Side-chain swaps in a nanobody against FeoA

The target was the iron transporter FeoA from Nostocales: MFEPFSVSGCSLSLLQPGEQGIIAFYQTQDQKILDQIHSAGIKIGTCITLEQRLPVLQIKVAGESLSLSQKVAQTIYVRIVDN

The starting nanobody, numbered sequentially along its chain: QVQLVESGGGLVQAGGSLRLSCAASGLTDSIGRLAWFRRAPGKEREFVAAIYSSGGIAYYADSVKGRFTISRDHAKNTVSLQMNSLRPEDTAVYYCAASLDSSYRDRTSEGGYDYWGQGTRVTVSA

Modelled complex:
């Protein structure tokens, strides 16, 4: 079944546990933040799953779970994947 | 040159908590990643947790997720490991490690870290 693509992006921090998103863009020009995001394996087009919001935001990327500070998480925007 | 000194080890009952600290000194501006490893009696050293120095990203071994929290205090050049809900299986010598390279490919491997502390002993009694 074909699913329409969402044209809206939302902050990664707005996902609910179990929701998936595709990294769409970063809202920061801080190169130190960008470099660390990329070296952790988080790239535009990567599919991520939100695992928990509290006490720390956790996502799953390529089979590995990463914990993100609020500062980093608020820079990452995703397209929500339907399912 | 980077030197790492661990502290905070000790004896604790199962279910208890302990906080380890690692003080980094020397040319610490070049550190990209800090981590904790541990060696249990009769076993090889294994990865526990890592934190990227500037990005607010942390990574944990599955065996400690939800119980341990790694954190960094930039002002004091320290990294800490808060260990909650401790189990006898957590008994080990805990080592602090630092890498000049922030590559994620090596974050769980001993070979991904350039500097090591001497270790601090943690014993969890039943």
């Amino acid at each position: 079944m074909f699913e329409p693509f969402s044209v809206s992006g939302c902050s990664l921090s707005l996902l609910q546990p179990g929701e998936q998103g595709i990294i769409a863009f970063y809202q920061t020009q801080d190169q130190k933040i960008l470099d660390q995001i990329h070296s952790a394996g988080i790239k535009i087009g990567t599919c991520i799953t939100l695992e928990q919001r509290l006490p720390v935001l956790q996502i799953k990327v390529a089979g590995e779970s990463l914990s993100l500070s609020q500062k980093v998480a608020q820079t990452i925007y995703v397209r929500i994947v339907d399912n | 040159q980077v030197q790492l000194v661990e502290s905070g080890g000790g004896l604790v009952q199962a279910g208890g908590s302990l906080r380890l600290s690692c003080a980094a000194s020397g040319l610490t501006d070049s550190i990209g990643r800090l981590a904790w490893f541990r060696r249990a009696p009769g076993k090889e050293r294994e990865f526990v947790a890592a934190i990227y120095s500037s990005g607010g990203i942390a990574y944990y071994a599955d065996s400690v997720k939800g119980r341990f929290t790694i954190s960094r205090d930039h002002a004091k050049n320290t990294v800490s490991l808060q260990m909650n809900s401790l189990r006898p299986e957590d008994t080990a010598v805990y080592y602090c490690a630092a890498s000049l390279d922030s590559s994620y490919r090596d974050r769980t491997s001993e070979g991904g870290y350039d500097y090591w502390g001497q270790g601090t002993r943690v014993t969890v009694s039943a």

All structures and binding effects described here were computed, and none was measured.

1. For the Ala58Tyr mutant, in the binder's CDR2, predicted binding stayed about the same, and the starting design was retained. Alanine had offered only a backbone hydrogen bond to target Ser67; tyrosine kept it and also rested against that serine, to no evident benefit.

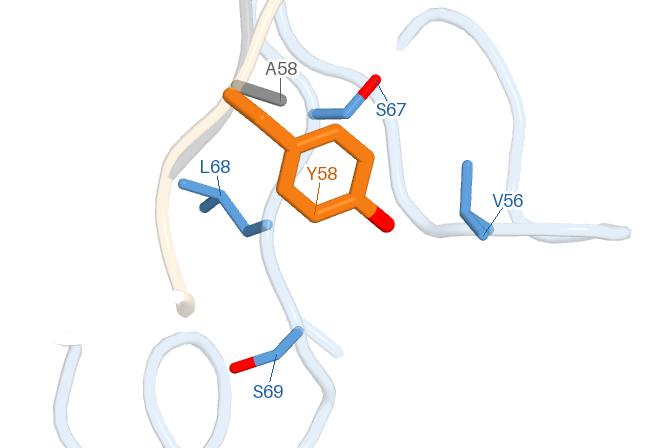
Ala58Tyr near target Val56, Ser67, Leu68 and Ser69, with the old side chain gray, the new one orange and target residues blue. Each close-up shows one of several predicted models, with close polar atoms joined by dashes; the text follows the consensus of the predictions, so the two can differ.

2. Ala58Met gave a far better predicted interface and became the best design so far. Methionine preserved the backbone bond and lay against target Ser67, while binder Ser54 gained a hydrogen bond to target Gln36 and binder Lys65 lost its bond to target Ser65. Since tyrosine had also reached Ser67, the advantage perhaps lay in how a flexible, nonpolar chain fitted this strand.

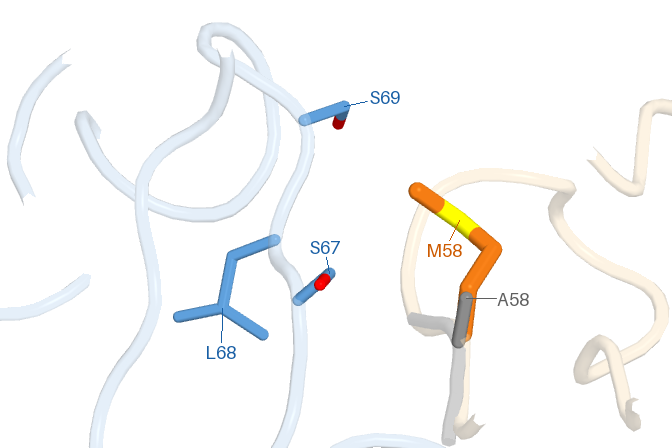
Ala58Met beside target Ser67, Leu68 and Ser69.

3. The Tyr59Gly complex was predicted to be far weaker than that of the best design so far. The binder's tyrosine had covered target Glu64, Ser65 and Leu66. With glycine no reliable binding arrangement emerged, suggesting that this strand needed a side chain over it.

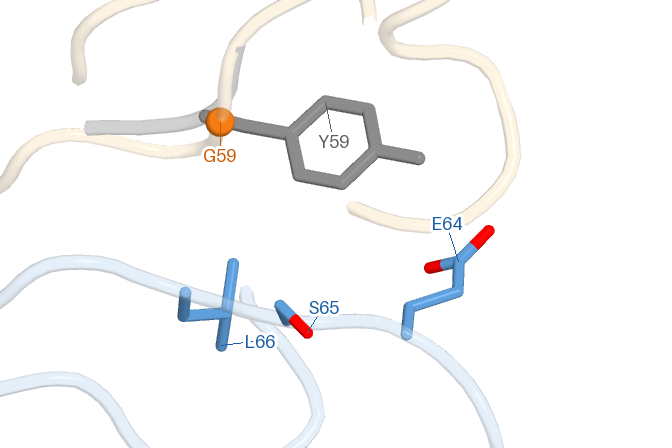
Tyr59Gly, laid onto the earlier design's pose, with target Glu64, Ser65 and Leu66.

4. With Met58Thr, the modelled association seemed to deteriorate. Threonine maintained the backbone bond to target Ser67 but gave up the packing there, presumably because its short, branched side chain lacked methionine's reach.

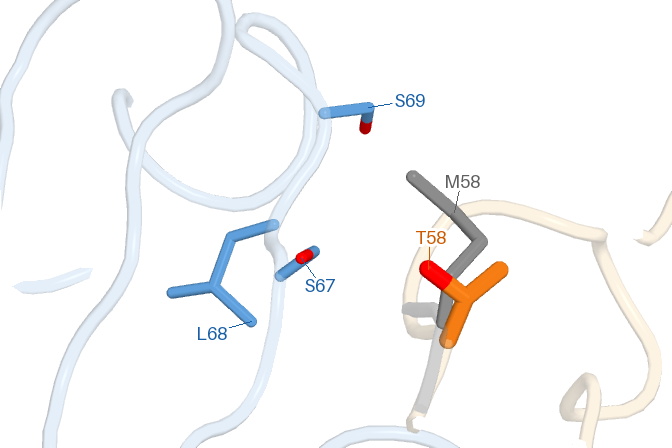
Met58Thr beside target Ser67, Leu68 and Ser69.

5. The Tyr52Asn mutant was expected to bind far more weakly than the best design so far. The binder's ring had leaned on Gln36, Ser39 and Ala40 of a target helix. The mutant could not be placed with confidence, and small, polar asparagine probably covered that surface poorly.

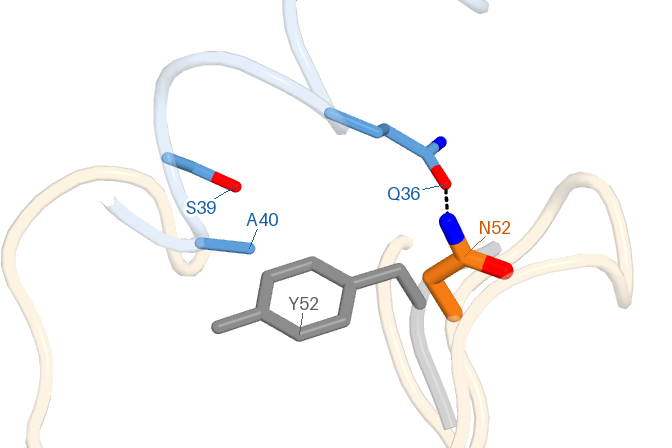
Tyr52Asn with target Gln36, Ser39 and Ala40.

6. The Gly55Leu mutant lost much predicted affinity. The binder's glycine had only grazed target Gln36, so lost contacts did not explain why no convincing complex formed. The loop may have needed glycine's backbone freedom or lacked room for leucine.

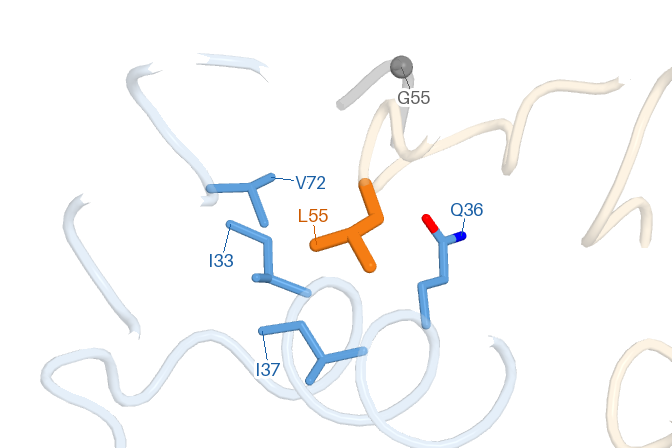
Gly55Leu, laid onto the earlier design's pose, with target Ile33, Gln36, Ile37 and Val72.

7. For Gly56Val/Arg107Lys, predicted binding deteriorated sharply. Valine kept glycine's backbone bond to target Ser69 and added contact with target Val72, while lysine, in CDR3, preserved the salt bridge to target Glu64. However, the binder lost contacts with target Ser39, and its Ile57 left Val72. Neither swap could be blamed alone.

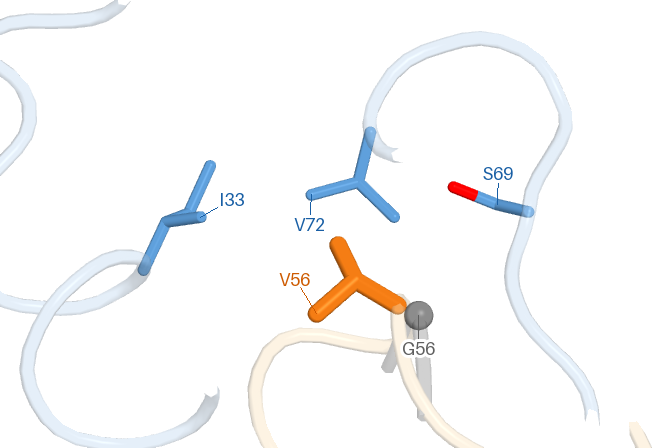
Gly56Val with target Ile33, Ser69 and Val72.

8. Gly56Asp improved the predicted interface and joined Met58 in the best design so far. Aspartate retained the backbone bond to target Ser69, added hydrogen bonding to that serine and target Gln36, and nestled against target Ser69 and Val72. It also formed a salt bridge with target Lys71, so a short acidic side chain appeared well matched to this spot.

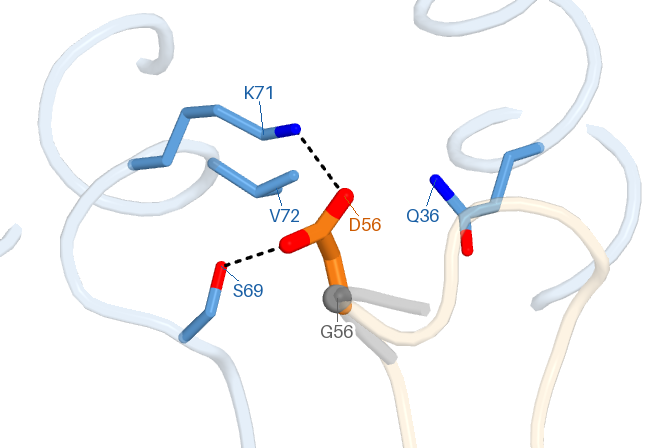
Gly56Asp with target Gln36, Ser69, Lys71 and Val72.

9. The Met58Tyr complex was computed to be less tight than that of the best design so far. Tyrosine held the contacts with target Ser67 and reached target Val56. But binder Ile57 parted from target Ile37, and binder Tyr59 from target Glu64 and Ser65, as though the bulky ring had displaced its neighbours.

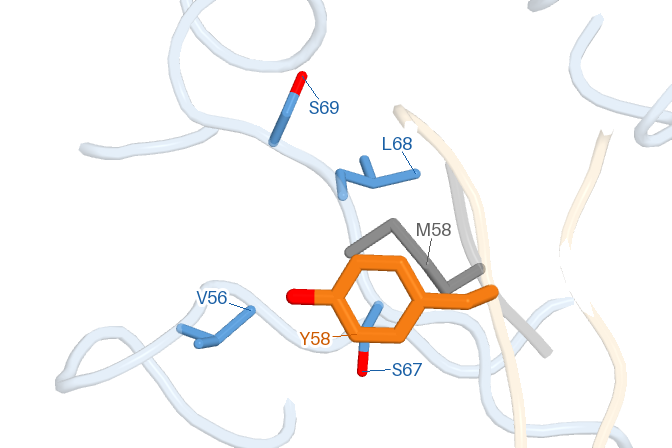
Met58Tyr with target Val56, Ser67, Leu68 and Ser69.

10. With Tyr104Leu, in CDR3, the modelled association seemed to weaken. Like tyrosine, leucine bonded through its backbone to target Ser39 and touched target Ala40 and Gly41, so local contacts gave no explanation. Further away, binder Asp56 lost its bond to target Gln36, and binder Ile57 its contact with target Val72.

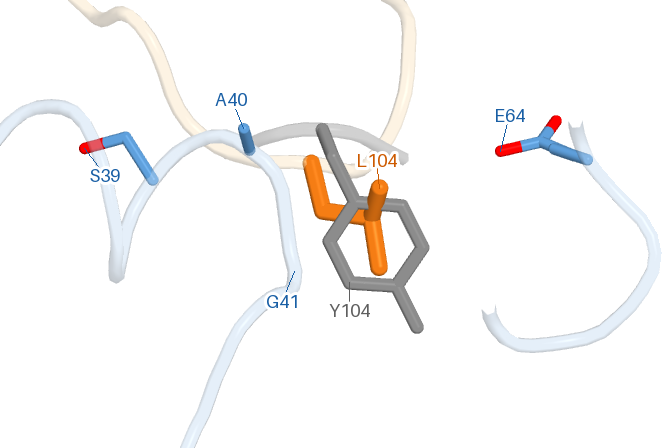
Tyr104Leu with target Ser39, Ala40, Gly41 and Glu64.

11. The Tyr52Asn/Ser54Trp mutant was expected to bind far more weakly, and its position on the target was uncertain. Binder Tyr52 had covered the target helix, whereas binder Ser54 had merely brushed Gln36 there. Tyr52Asn had already been damaging alone, and tryptophan did not rescue it.

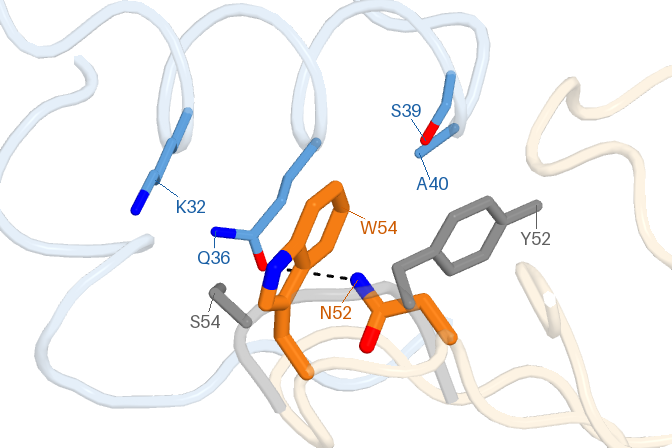
Tyr52Asn/Ser54Trp with target Lys32, Gln36, Ser39 and Ala40.

12. The Asp56Glu/Met58Ser mutant suffered a large loss of predicted affinity. Glutamate still bonded to target Ser69 but touched target Lys71 without a salt bridge, perhaps being too long to position its charge. Serine kept only the backbone bond to target Ser67. Either loss could have contributed.

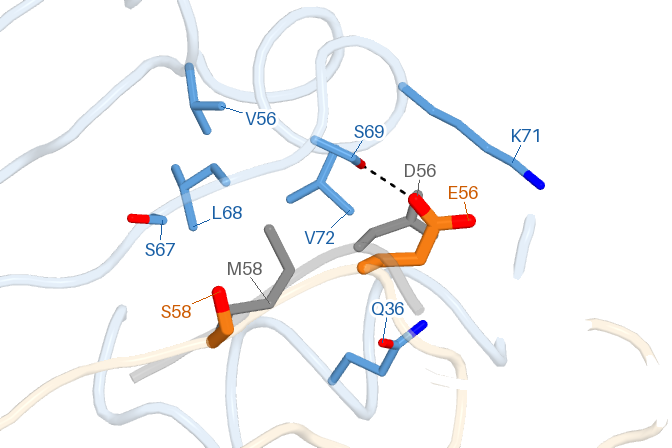
Asp56Glu/Met58Ser with target residues including Ser67, Ser69, Lys71 and Val72.

13. For Met58Gln, predicted binding deteriorated. Glutamine reproduced methionine's backbone bond and packing at target Ser67, so the contacts did not account for the difference. As the side chains are similar in length, methionine's nonpolar character may have mattered.

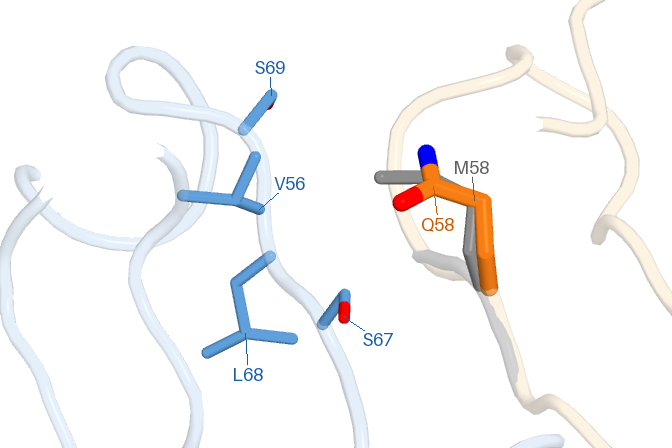
Met58Gln with target Val56, Ser67, Leu68 and Ser69.

14. Met58Leu/Arg107Trp gave a far poorer predicted interface, with no dependable model of the complex. Leucine introduced a branch where methionine had lain on target Ser67. Tryptophan replaced an arginine that had bonded to the backbone of target Ala40 and paired with target Glu64. Losing that charge was a plausible cause, but the swaps were not tested separately.

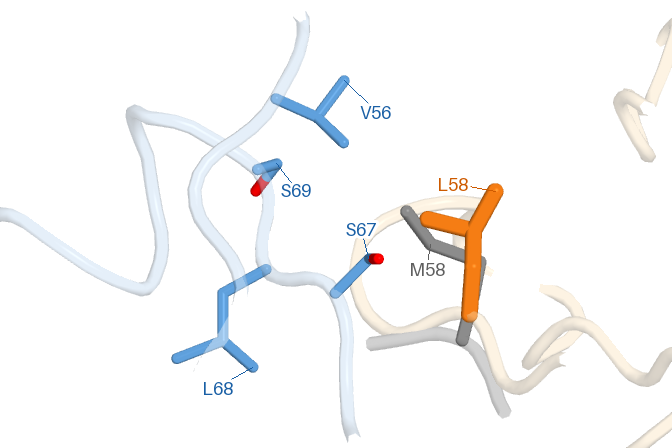
Met58Leu with target Val56, Ser67, Leu68 and Ser69.

15. The Tyr59Phe/Thr108Asn complex was predicted to be tighter, and both swaps entered the best design so far. Tyrosine had lain along target Glu64, Ser65 and Leu66; phenylalanine, lacking the hydroxyl, settled on the target's nonpolar Ala40 and Leu66. Asparagine just reached target Glu64, whereas threonine had made no lasting contact. Binder Tyr52 and Ser53 also gained hydrogen bonds to target Ser39 and Gln36, respectively. A better hydrophobic fit was plausible, though the credit could not be divided.

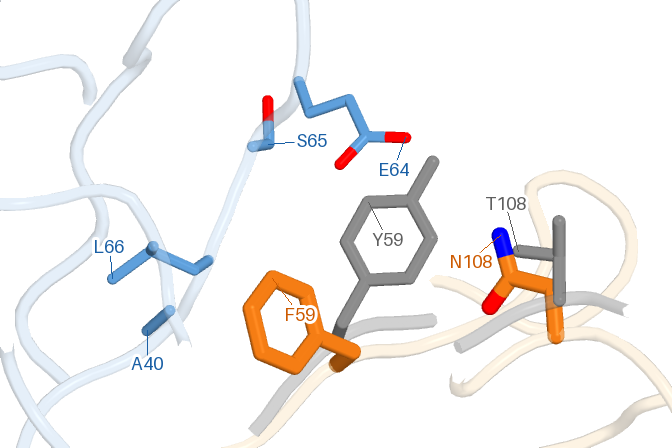
Tyr59Phe/Thr108Asn with target Ala40, Glu64, Ser65 and Leu66.

16. With Met58Tyr/Tyr104Leu, the modelled association seemed to deteriorate greatly, and no trustworthy placement was found. The old side chains had rested on target Ser67 and Ser39, respectively. Each swap had been unfavorable alone in an earlier design, so their costs may have combined.

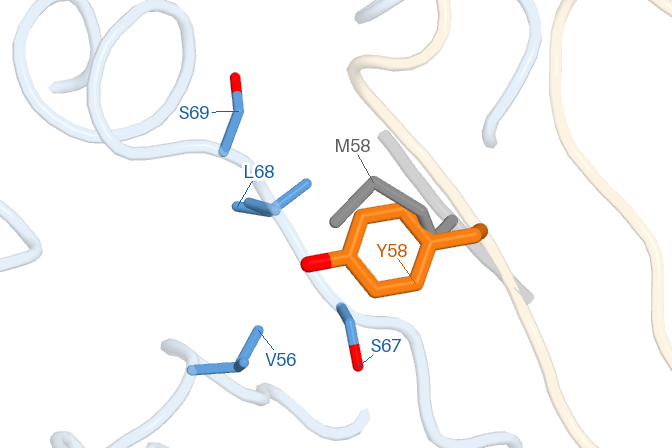
The Met58Tyr swap of the double mutant, with target Val56, Ser67, Leu68 and Ser69.

17. Met58Tyr alone was expected to bind far more weakly than the best design so far. Tyrosine again added target Val56 to the contacts with Ser67, but binder Tyr52 lost its hydrogen bond to target Ser39 and binder Phe59 came away from target Ala40. The ring apparently gained contact at the expense of the hold on the helix.

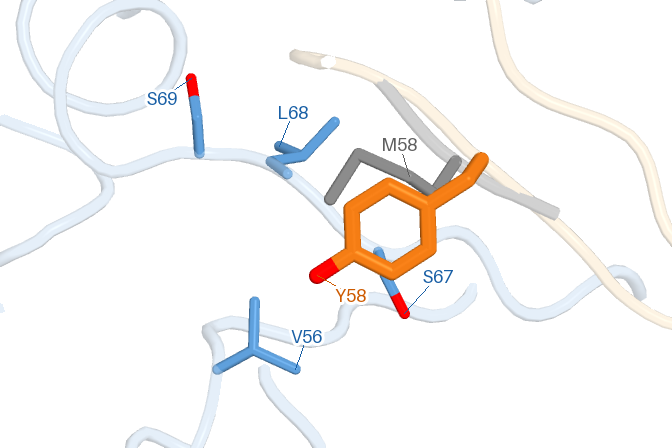
Met58Tyr with target Val56, Ser67, Leu68 and Ser69.

The best design overall, Gly56Asp/Ala58Met/Tyr59Phe/Thr108Asn, was predicted to bind far better than the starting nanobody: QVQLVESGGGLVQAGGSLRLSCAASGLTDSIGRLAWFRRAPGKEREFVAAIYSSGDIMFYADSVKGRFTISRDHAKNTVSLQMNSLRPEDTAVYYCAASLDSSYRDRNSEGGYDYWGQGTRVTVSA

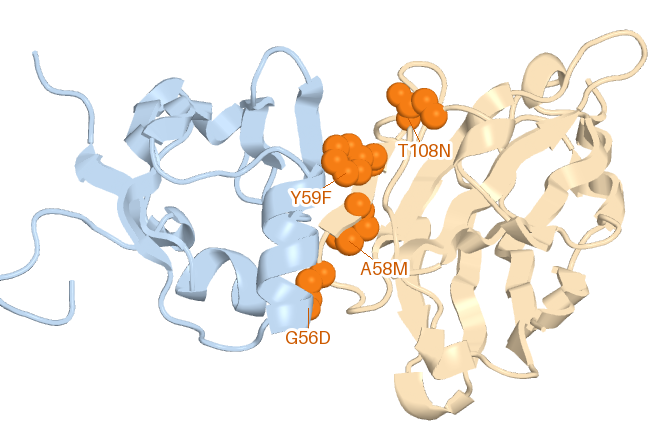
The final complex, with the target pale blue, the binder pale orange and the side chains that differ from the start as orange spheres.

The predictions favored a binder whose CDR2 paired its backbone with target Ser67 and Ser69 while covering the neighbouring helix. At binder position 56 they preferred aspartate, short and charged to complement target Lys71, and at 58 the flexible, nonpolar methionine. Aromatic rings at 52 and 59 flanked Ile57, which was never varied and lay on target Gln36, Ile37, Ala40 and Leu68. In CDR3, the favored design kept Tyr104 against target Ser39 and Arg107 paired with target Glu64; Asn108 was tested only alongside Phe59.

The predictions disfavored shrinking the binder's residues at 52 or 59, placing leucine at 55 or 104, and replacing Met58 with a shorter, more polar or aromatic side chain. Added contact at one position was no assurance of tighter predicted binding when neighbouring residues lost theirs.